# Fitting a nanobody to an archaeal HAD family hydrolase

A phenylalanine on a strand of the target, a HAD family hydrolase from a Thermoprotei archaeon, sits at the heart of the site where a 126-residue nanobody is modelled. All structures and binding outcomes here are computer predictions, not measurements.

Target sequence: MLFEYSRVYVFDIDGVLVDVRDKIRAVMEELGVYAKDPRDLDIKTRSKFWKLFLSEEYIIYDKPRQVGIDLLLDRIEKGHVAIVTGRPASLKRATLRELKDYGVPVSKISFFFRRREDFRKDYEVKFEIIKSLKNVLEVHDDSIEVLEYLARFLKNTKLYLHFDDSFTLFTNKSASLKEPRV

Starting nanobody: QVQLQESGGGLVQAGGSLTLSCAVSGLTLSDLAMGWFRQAPGKEREFVAAIIVILGLTYYTDSVKGRFTISRDNAKNTVFLQMNSLKPEDTAVYYCAAGVGYSLGSATQEELYDYWGQGTQVTVSS

Structure prediction before any mutation:
Amino acid sequence: MLFEYSRVYVFDIDGVLVDVRDKIRAVMEELGVYAKDPRDLDIKTRSKFWKLFLSEEYIIYDKPRQVGIDLLLDRIEKGHVAIVTGRPASLKRATLRELKDYGVPVSKISFFFRRREDFRKDYEVKFEIIKSLKNVLEVHDDSIEVLEYLARFLKNTKLYLHFDDSFTLFTNKSASLKEPRV
Amino acid sequence: QVQLQESGGGLVQAGGSLTLSCAVSGLTLSDLAMGWFRQAPGKEREFVAAIIVILGLTYYTDSVKGRFTISRDNAKNTVFLQMNSLKPEDTAVYYCAAGVGYSLGSATQEELYDYWGQGTQVTVSS
Repeated sequence: MLFEYSRVYVFDIDGVLVDVRDKIRAVMEELGVYAKDPRDLDIKTRSKFWKLFLSEEYIIYDKPRQVGIDLLLDRIEKGHVAIVTGRPASLKRATLRELKDYGVPVSKISFFFRRREDFRKDYEVKFEIIKSLKNVLEVHDDSIEVLEYLARFLKNTKLYLHFDDSFTLFTNKSASLKEPRV
Repeated sequence: QVQLQESGGGLVQAGGSLTLSCAVSGLTLSDLAMGWFRQAPGKEREFVAAIIVILGLTYYTDSVKGRFTISRDNAKNTVFLQMNSLKPEDTAVYYCAAGVGYSLGSATQEELYDYWGQGTQVTVSS
């Protein structure tokens, strides 16, 4: 084994370390639409949503999500932290600056970004990276779709669903907490 | 403060071998993508080899595959480039680079790397 870490803790950024609720609202307002979930937008509008949401221009709407940051800081004392994000590599420098400003010790963390022009689903991109890591004990994500996908393959890893200012061990019951029906 | 210090360059005859070293200070090697790039006179700087250290995953440009080996010593916080079967076209200034934050498959791209060494000259004579 070329890798030395015996305990790896994986964290997403958006919805885990960063509160993106204001950014979602700002992008929806810019597009002149109302929806709780970008998945409810038609394909052309959804594409415009993600282009704006993932731009450096809209990072100004990000806020620290202290629940996730406190967990990350705790896990750094217990093993190695790897951040695995769906954010594109073009946001690398702005993201690292943002997280450093939030008190995340970026010099002690491995960061994996989505390749430029990688348009695969978030769960595909994240699984490719996570399966190449050894000894992953926990994965922290706010996406039920990602956690459901990972659960099919990661039997000895604790999966945590983050929502609002809280988190819980991922189960079928946990899935209903994140996506209330309207 | 982050510093990358290359060493091990010099003059060598074609068919010879050379080992380059890159000592890293200010960052933990195991959290980095580490790369070697080279620039021949009058040419653009080009990718040579890289490693995503936490994964042990290595990348090589086609012209050096089988001849060059990138490796690391985490205890010394140092990356190496073992260069065998050297050719005159390998003559260049070799740069060590370090990237915080990376993607699988993007370690070959210069813009990934945040810190650069000053370079070490490798000259391969015929």

Numbering is sequential along each chain, not by an antibody scheme. The phenylalanine is target F112. Mutations are always in the binder, and each mutant is compared with the parent sequence, the best design so far.

## 1. Y102->W

Binder Y102, in CDR3, rests against target F112 and forms backbone hydrogen bonds with F111 and F113. The predicted consequence of tryptophan here is weaker binding. The mutant cannot be placed reliably, but the larger ring may disturb the backbone pairing.

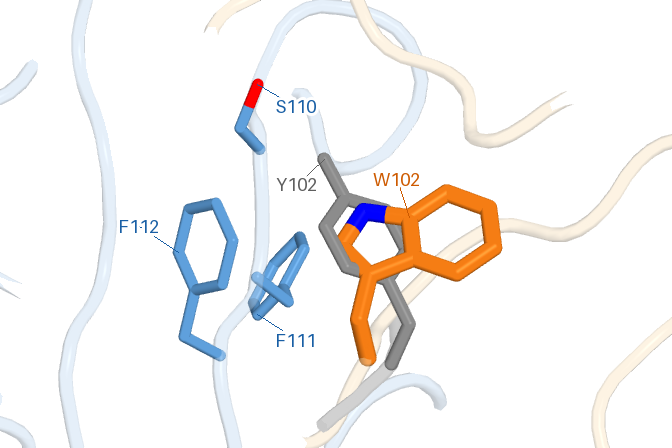
Y102->W beside target S110, F111 and F112, with the old side chain gray, the new one orange and the target blue. Here and below, any dashes link polar atoms that lie close in one sampled model; some don't hold up in repeat predictions, and the text doesn't count them.

## 2. V100->I + L104->Y

In CDR3, V100 touches target L96 and bonds to K92 through its backbone, while L104 lies against E128 and I129. The mutations leave the predicted hold looser than the parent's. No dependable structure emerges; either larger side chain could crowd its neighbours.

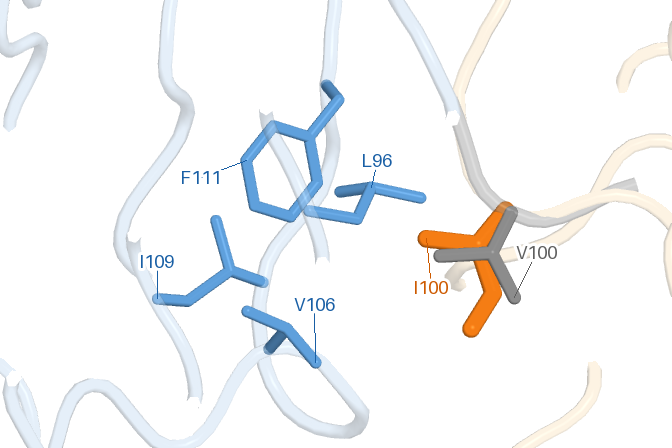
V100->I near target L96, V106, I109 and F111.

## 3. S103->P + L112->D

Binder S103 hydrogen-bonds to the backbone of target F113 and touches R115; binder L112, also in CDR3, bonds to K92 through its backbone. This mutant is predicted to bind far worse, and its position is uncertain. Proline has neither serine's hydroxyl nor a backbone NH, a plausible cost, though the two mutations are not separated.

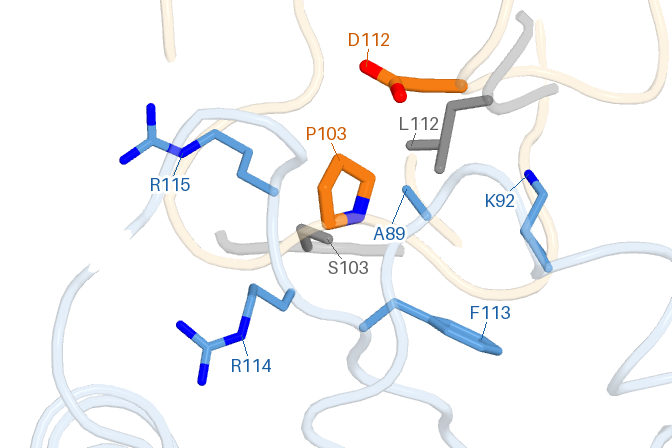
S103->P + L112->D near target A89, K92, F113, R114 and R115.

## 4. V100->I + G101->S

Both CDR3 residues make backbone hydrogen bonds to target K92, and V100 also touches L96. In the model, this pair seems to hurt binding greatly. With no reliable pose, one can only infer that the loop needs glycine's small size or flexibility, or that isoleucine fits poorly.

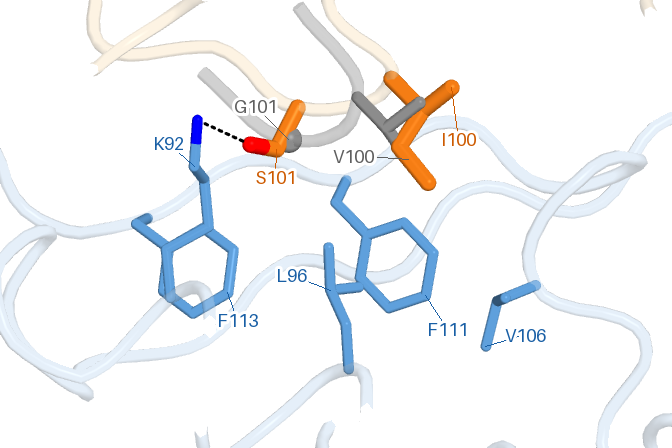
V100->I + G101->S near target K92, L96, V106, F111 and F113.

## 5. S30->N + G101->D

S30, in CDR1, touches and hydrogen-bonds to target Y5, while G101 bonds to K92. The computed result is much weaker binding, without a trustworthy structure. Aspartate might seem to suit the nearby lysine, but any side chain at 101 may intrude. S30->N could also contribute.

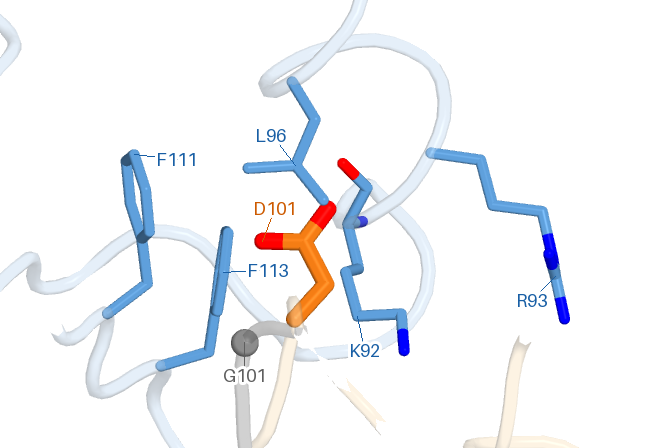
G101->D, laid onto the parent's pose, near target K92, R93, L96, F111 and F113.

## 6. D31->M

D31, in CDR1, hydrogen-bonds to target H80 and S110 and touches I109. Methionine leaves the predicted grip tighter, and this mutant becomes the parent sequence.

M31 lies against target H80, K108 and I109, while binder I54 loses contact with L133. Giving up hydrogen bonds can pay: they probably do not cover the cost of stripping water from a carboxylate here.

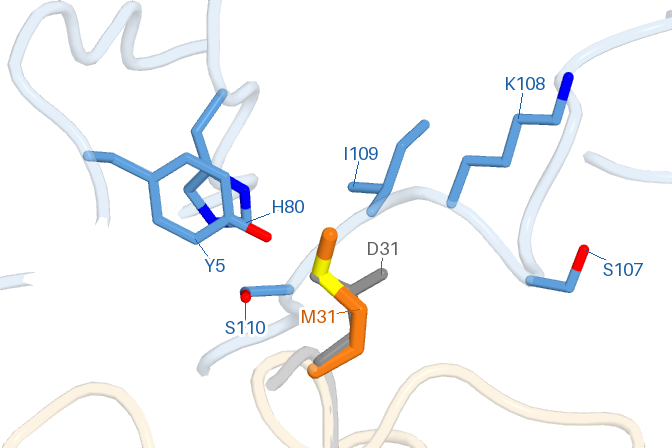
D31->M near target Y5, H80, K108, I109 and S110.

## 7. S103->D + L104->Y

Binder S103 bonds to the backbone of target F113 and touches R115. L104 meets E128 and I129, with a backbone bond to R115. The mutant is expected to bind far worse, and no pose is convincing. Aspartate cannot donate a hydrogen bond as serine does, and tyrosine may be too bulky; either could be responsible.

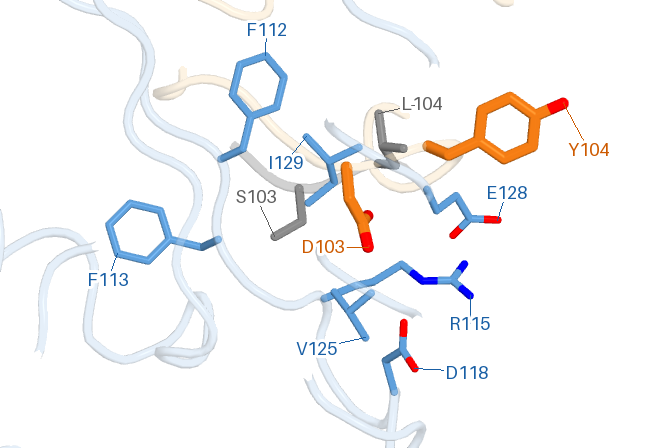
S103->D + L104->Y near target F112, F113, R115, E128 and I129.

## 8. I54->W + S106->P

I54, in CDR2, touches target F3, Y5, H80 and F112; S106, in CDR3, has no lasting contact. Together the mutations seem to help predicted binding, and both are carried forward.

W54 spreads across target Y5, V8, H80, A82, S110, F112 and L133, while P106 makes no steady contact. Binder S30 gains target F3, but M31 loses I109, L55 loses L133, and framework N74 loses a hydrogen bond to E4. The indole plausibly fills a largely hydrophobic hollow, although proline may also help by stiffening CDR3.

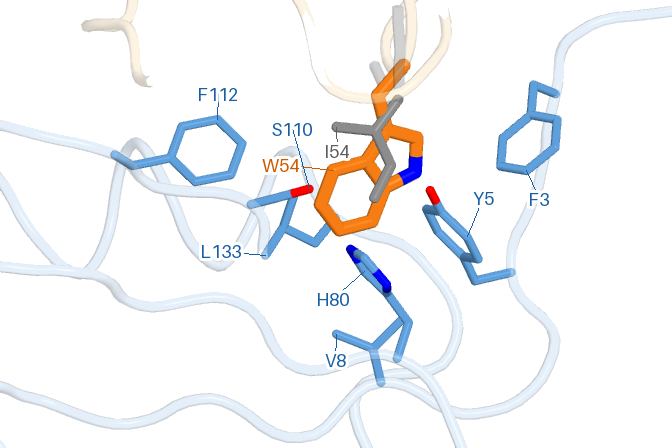
I54->W among target F3, Y5, V8, H80, S110, F112 and L133.

## 9. M31->V + L112->D

Binder M31 now touches target H80 and K108, and binder L112 has its backbone bond to K92. The predicted effect is stronger binding, making this the parent sequence.

V31 settles against target I109. D112 keeps the K92 bond and adds a salt bridge to R116, and binder G101 regains its bond to K92. Compact packing, charge pairing or both may explain the gain. Since L112->D is acceptable here, proline becomes the likelier problem in mutant 3.

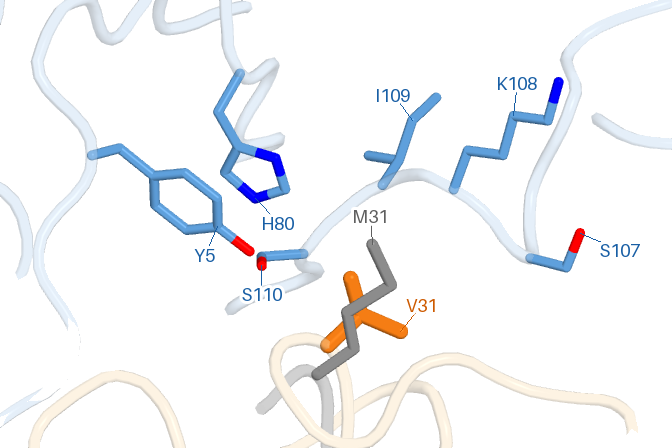
M31->V near target Y5, H80, K108, I109 and S110.

## 10. V31->D

Binder V31 touches target I109, and this mutation restores the starting residue. It leaves the computed hold much looser.

D31 hydrogen-bonds to target Y5, H80 and S110 but no longer packs against I109. As mutant 6 suggests, this spot seems to prefer a nonpolar side chain to a partly buried charge, even a well-bonded one.

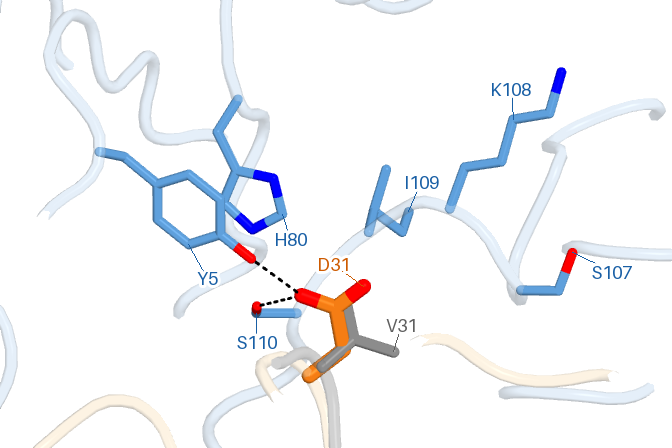
V31->D near target Y5, H80, K108, I109 and S110.

## 11. S103->L

Binder S103 still bonds to the backbone of target F113 and touches R115. The leucine mutant is predicted to bind far worse.

L103 contacts target A89, F113 and R115, and binder W54 gains F3. However, the F113 hydrogen bond disappears, as do binder G101's bond to K92 and L104's contact with F112. A small hydroxyl seems worth more here than extra packing, consistent with the proline and aspartate mutants.

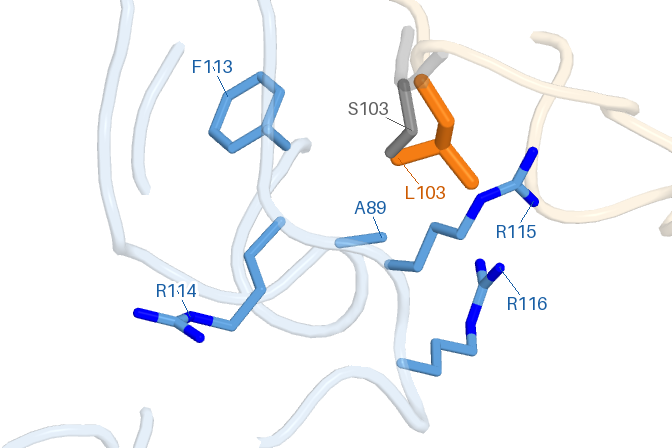
S103->L near target A89, F113, R114, R115 and R116.

## 12. W54->Y + D112->F

Binder W54 fills the hollow around target Y5, H80 and F112, while binder D112 engages K92 and R116. This pair appears to hurt predicted binding severely, leaving no credible pose. Tyrosine may fill the hollow less well, and phenylalanine cannot form a salt bridge, but their shares are unknown.

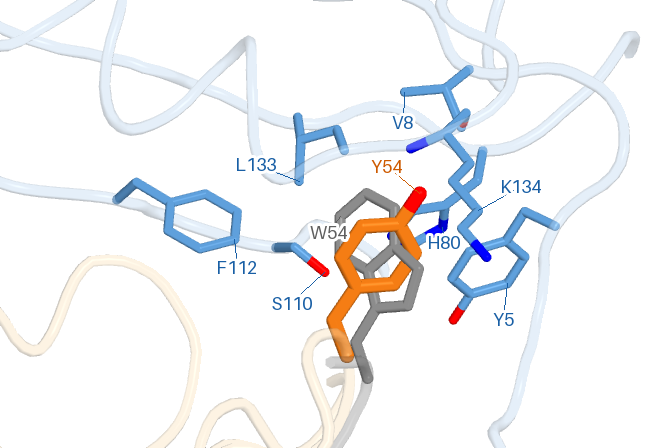
W54->Y, laid onto the parent's pose, near target Y5, V8, H80, S110, F112 and L133.

## 13. D112->Y

Binder D112, with its backbone bond to target K92 and salt bridge to R116, now changes alone. The predicted consequence is much weaker binding, again with an uncertain structure. Earlier parents tolerate leucine here, so aromatic bulk may matter as well as lost charge. Phenylalanine alone might therefore account for mutant 12.

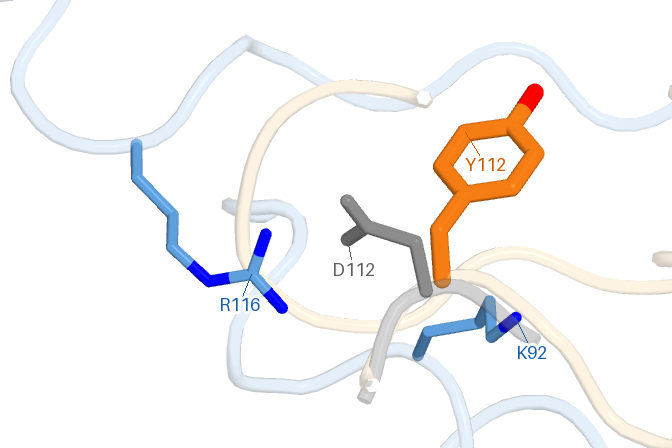
D112->Y, laid onto the parent's pose, near target K92 and R116.

## 14. A107->S + E111->A

In CDR3, A107 has no steady target contact, whereas E111 lies against target R116 and forms a salt bridge with it. The mutations leave the predicted hold far tighter, and both join the parent sequence.

Binder S107 makes no lasting contact either, A111 only grazes target R93, and L104 loses its contact with F112. These contacts do not explain the gain; a change in the loop's preferred shape is one possibility.

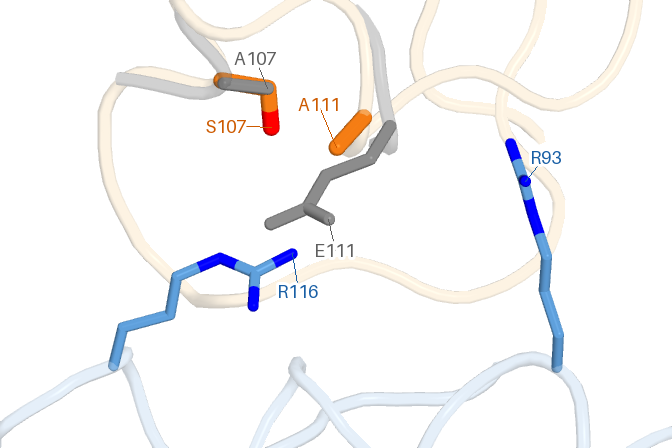
A107->S + E111->A near target R93 and R116.

## 15. L27->I + Y102->D

L27, in CDR1, just brushes target S107. Binder Y102 pairs with the backbone of target F111 and F113 and rests on F112. This mutant is expected to bind far worse.

I27 packs against target S107 and D102 keeps tyrosine's contacts, but binder G101 and S103 lose their hydrogen bonds to K92 and F113. A carboxylate probably replaces a ring poorly beside target F112 and unsettles the loop, though L27->I may contribute.

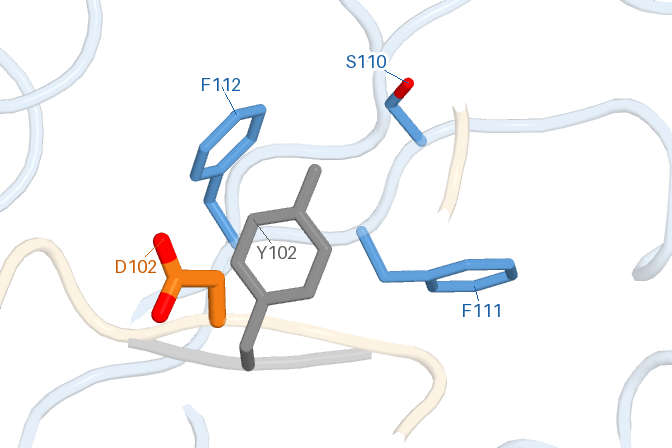
Y102->D beside target S110, F111 and F112.

## What this target wants

The best design is mutant 14, predicted to bind far better than the start, with a confidently modelled interface. It carries D31->V + I54->W + S106->P + A107->S + E111->A + L112->D.

Final nanobody: QVQLQESGGGLVQAGGSLTLSCAVSGLTLSVLAMGWFRQAPGKEREFVAAIIVWLGLTYYTDSVKGRFTISRDNAKNTVFLQMNSLKPEDTAVYYCAAGVGYSLGPSTQEADYDYWGQGTQVTVSS

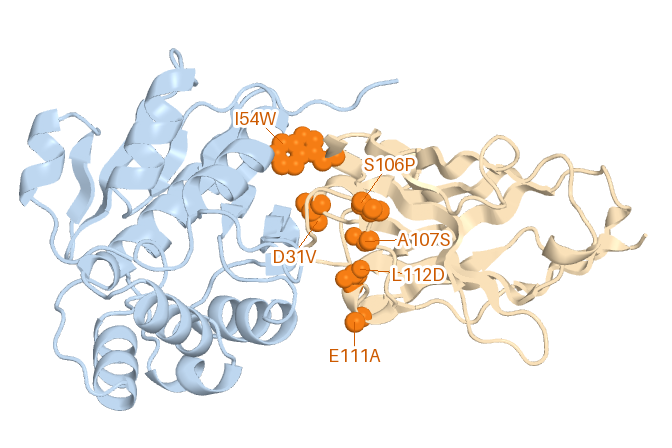
The final complex, with the target pale blue, the binder pale orange and side chains that differ from the start as orange spheres.

The predictions favor keeping the CDR3 stretch that runs along target F111 to F113: compact V100, glycine at 101, tyrosine at 102, a small hydrogen-bond donor at 103 and leucine at 104. The evidence is most direct for binder positions 102 and 103, which are also mutated singly.

They also favor nonpolar packing from the other loops: valine at binder 31 against target I109, and tryptophan at 54 in the hollow beside target F112, supported by binder L55. Binder S30 keeps its hydrogen bond to target Y5.

Near the target's basic residues, binder D114 forms salt bridges with K92 and R93. Aspartate is favored at binder 112, although its R116 salt bridge is absent from the final model. Binder P106, S107 and A111 accompany gains without being tested alone.

The predictions argue against a carboxylate at binder 31, an aromatic ring at 112, added bulk from 100 to 104, and loss of the hydroxyl at 103.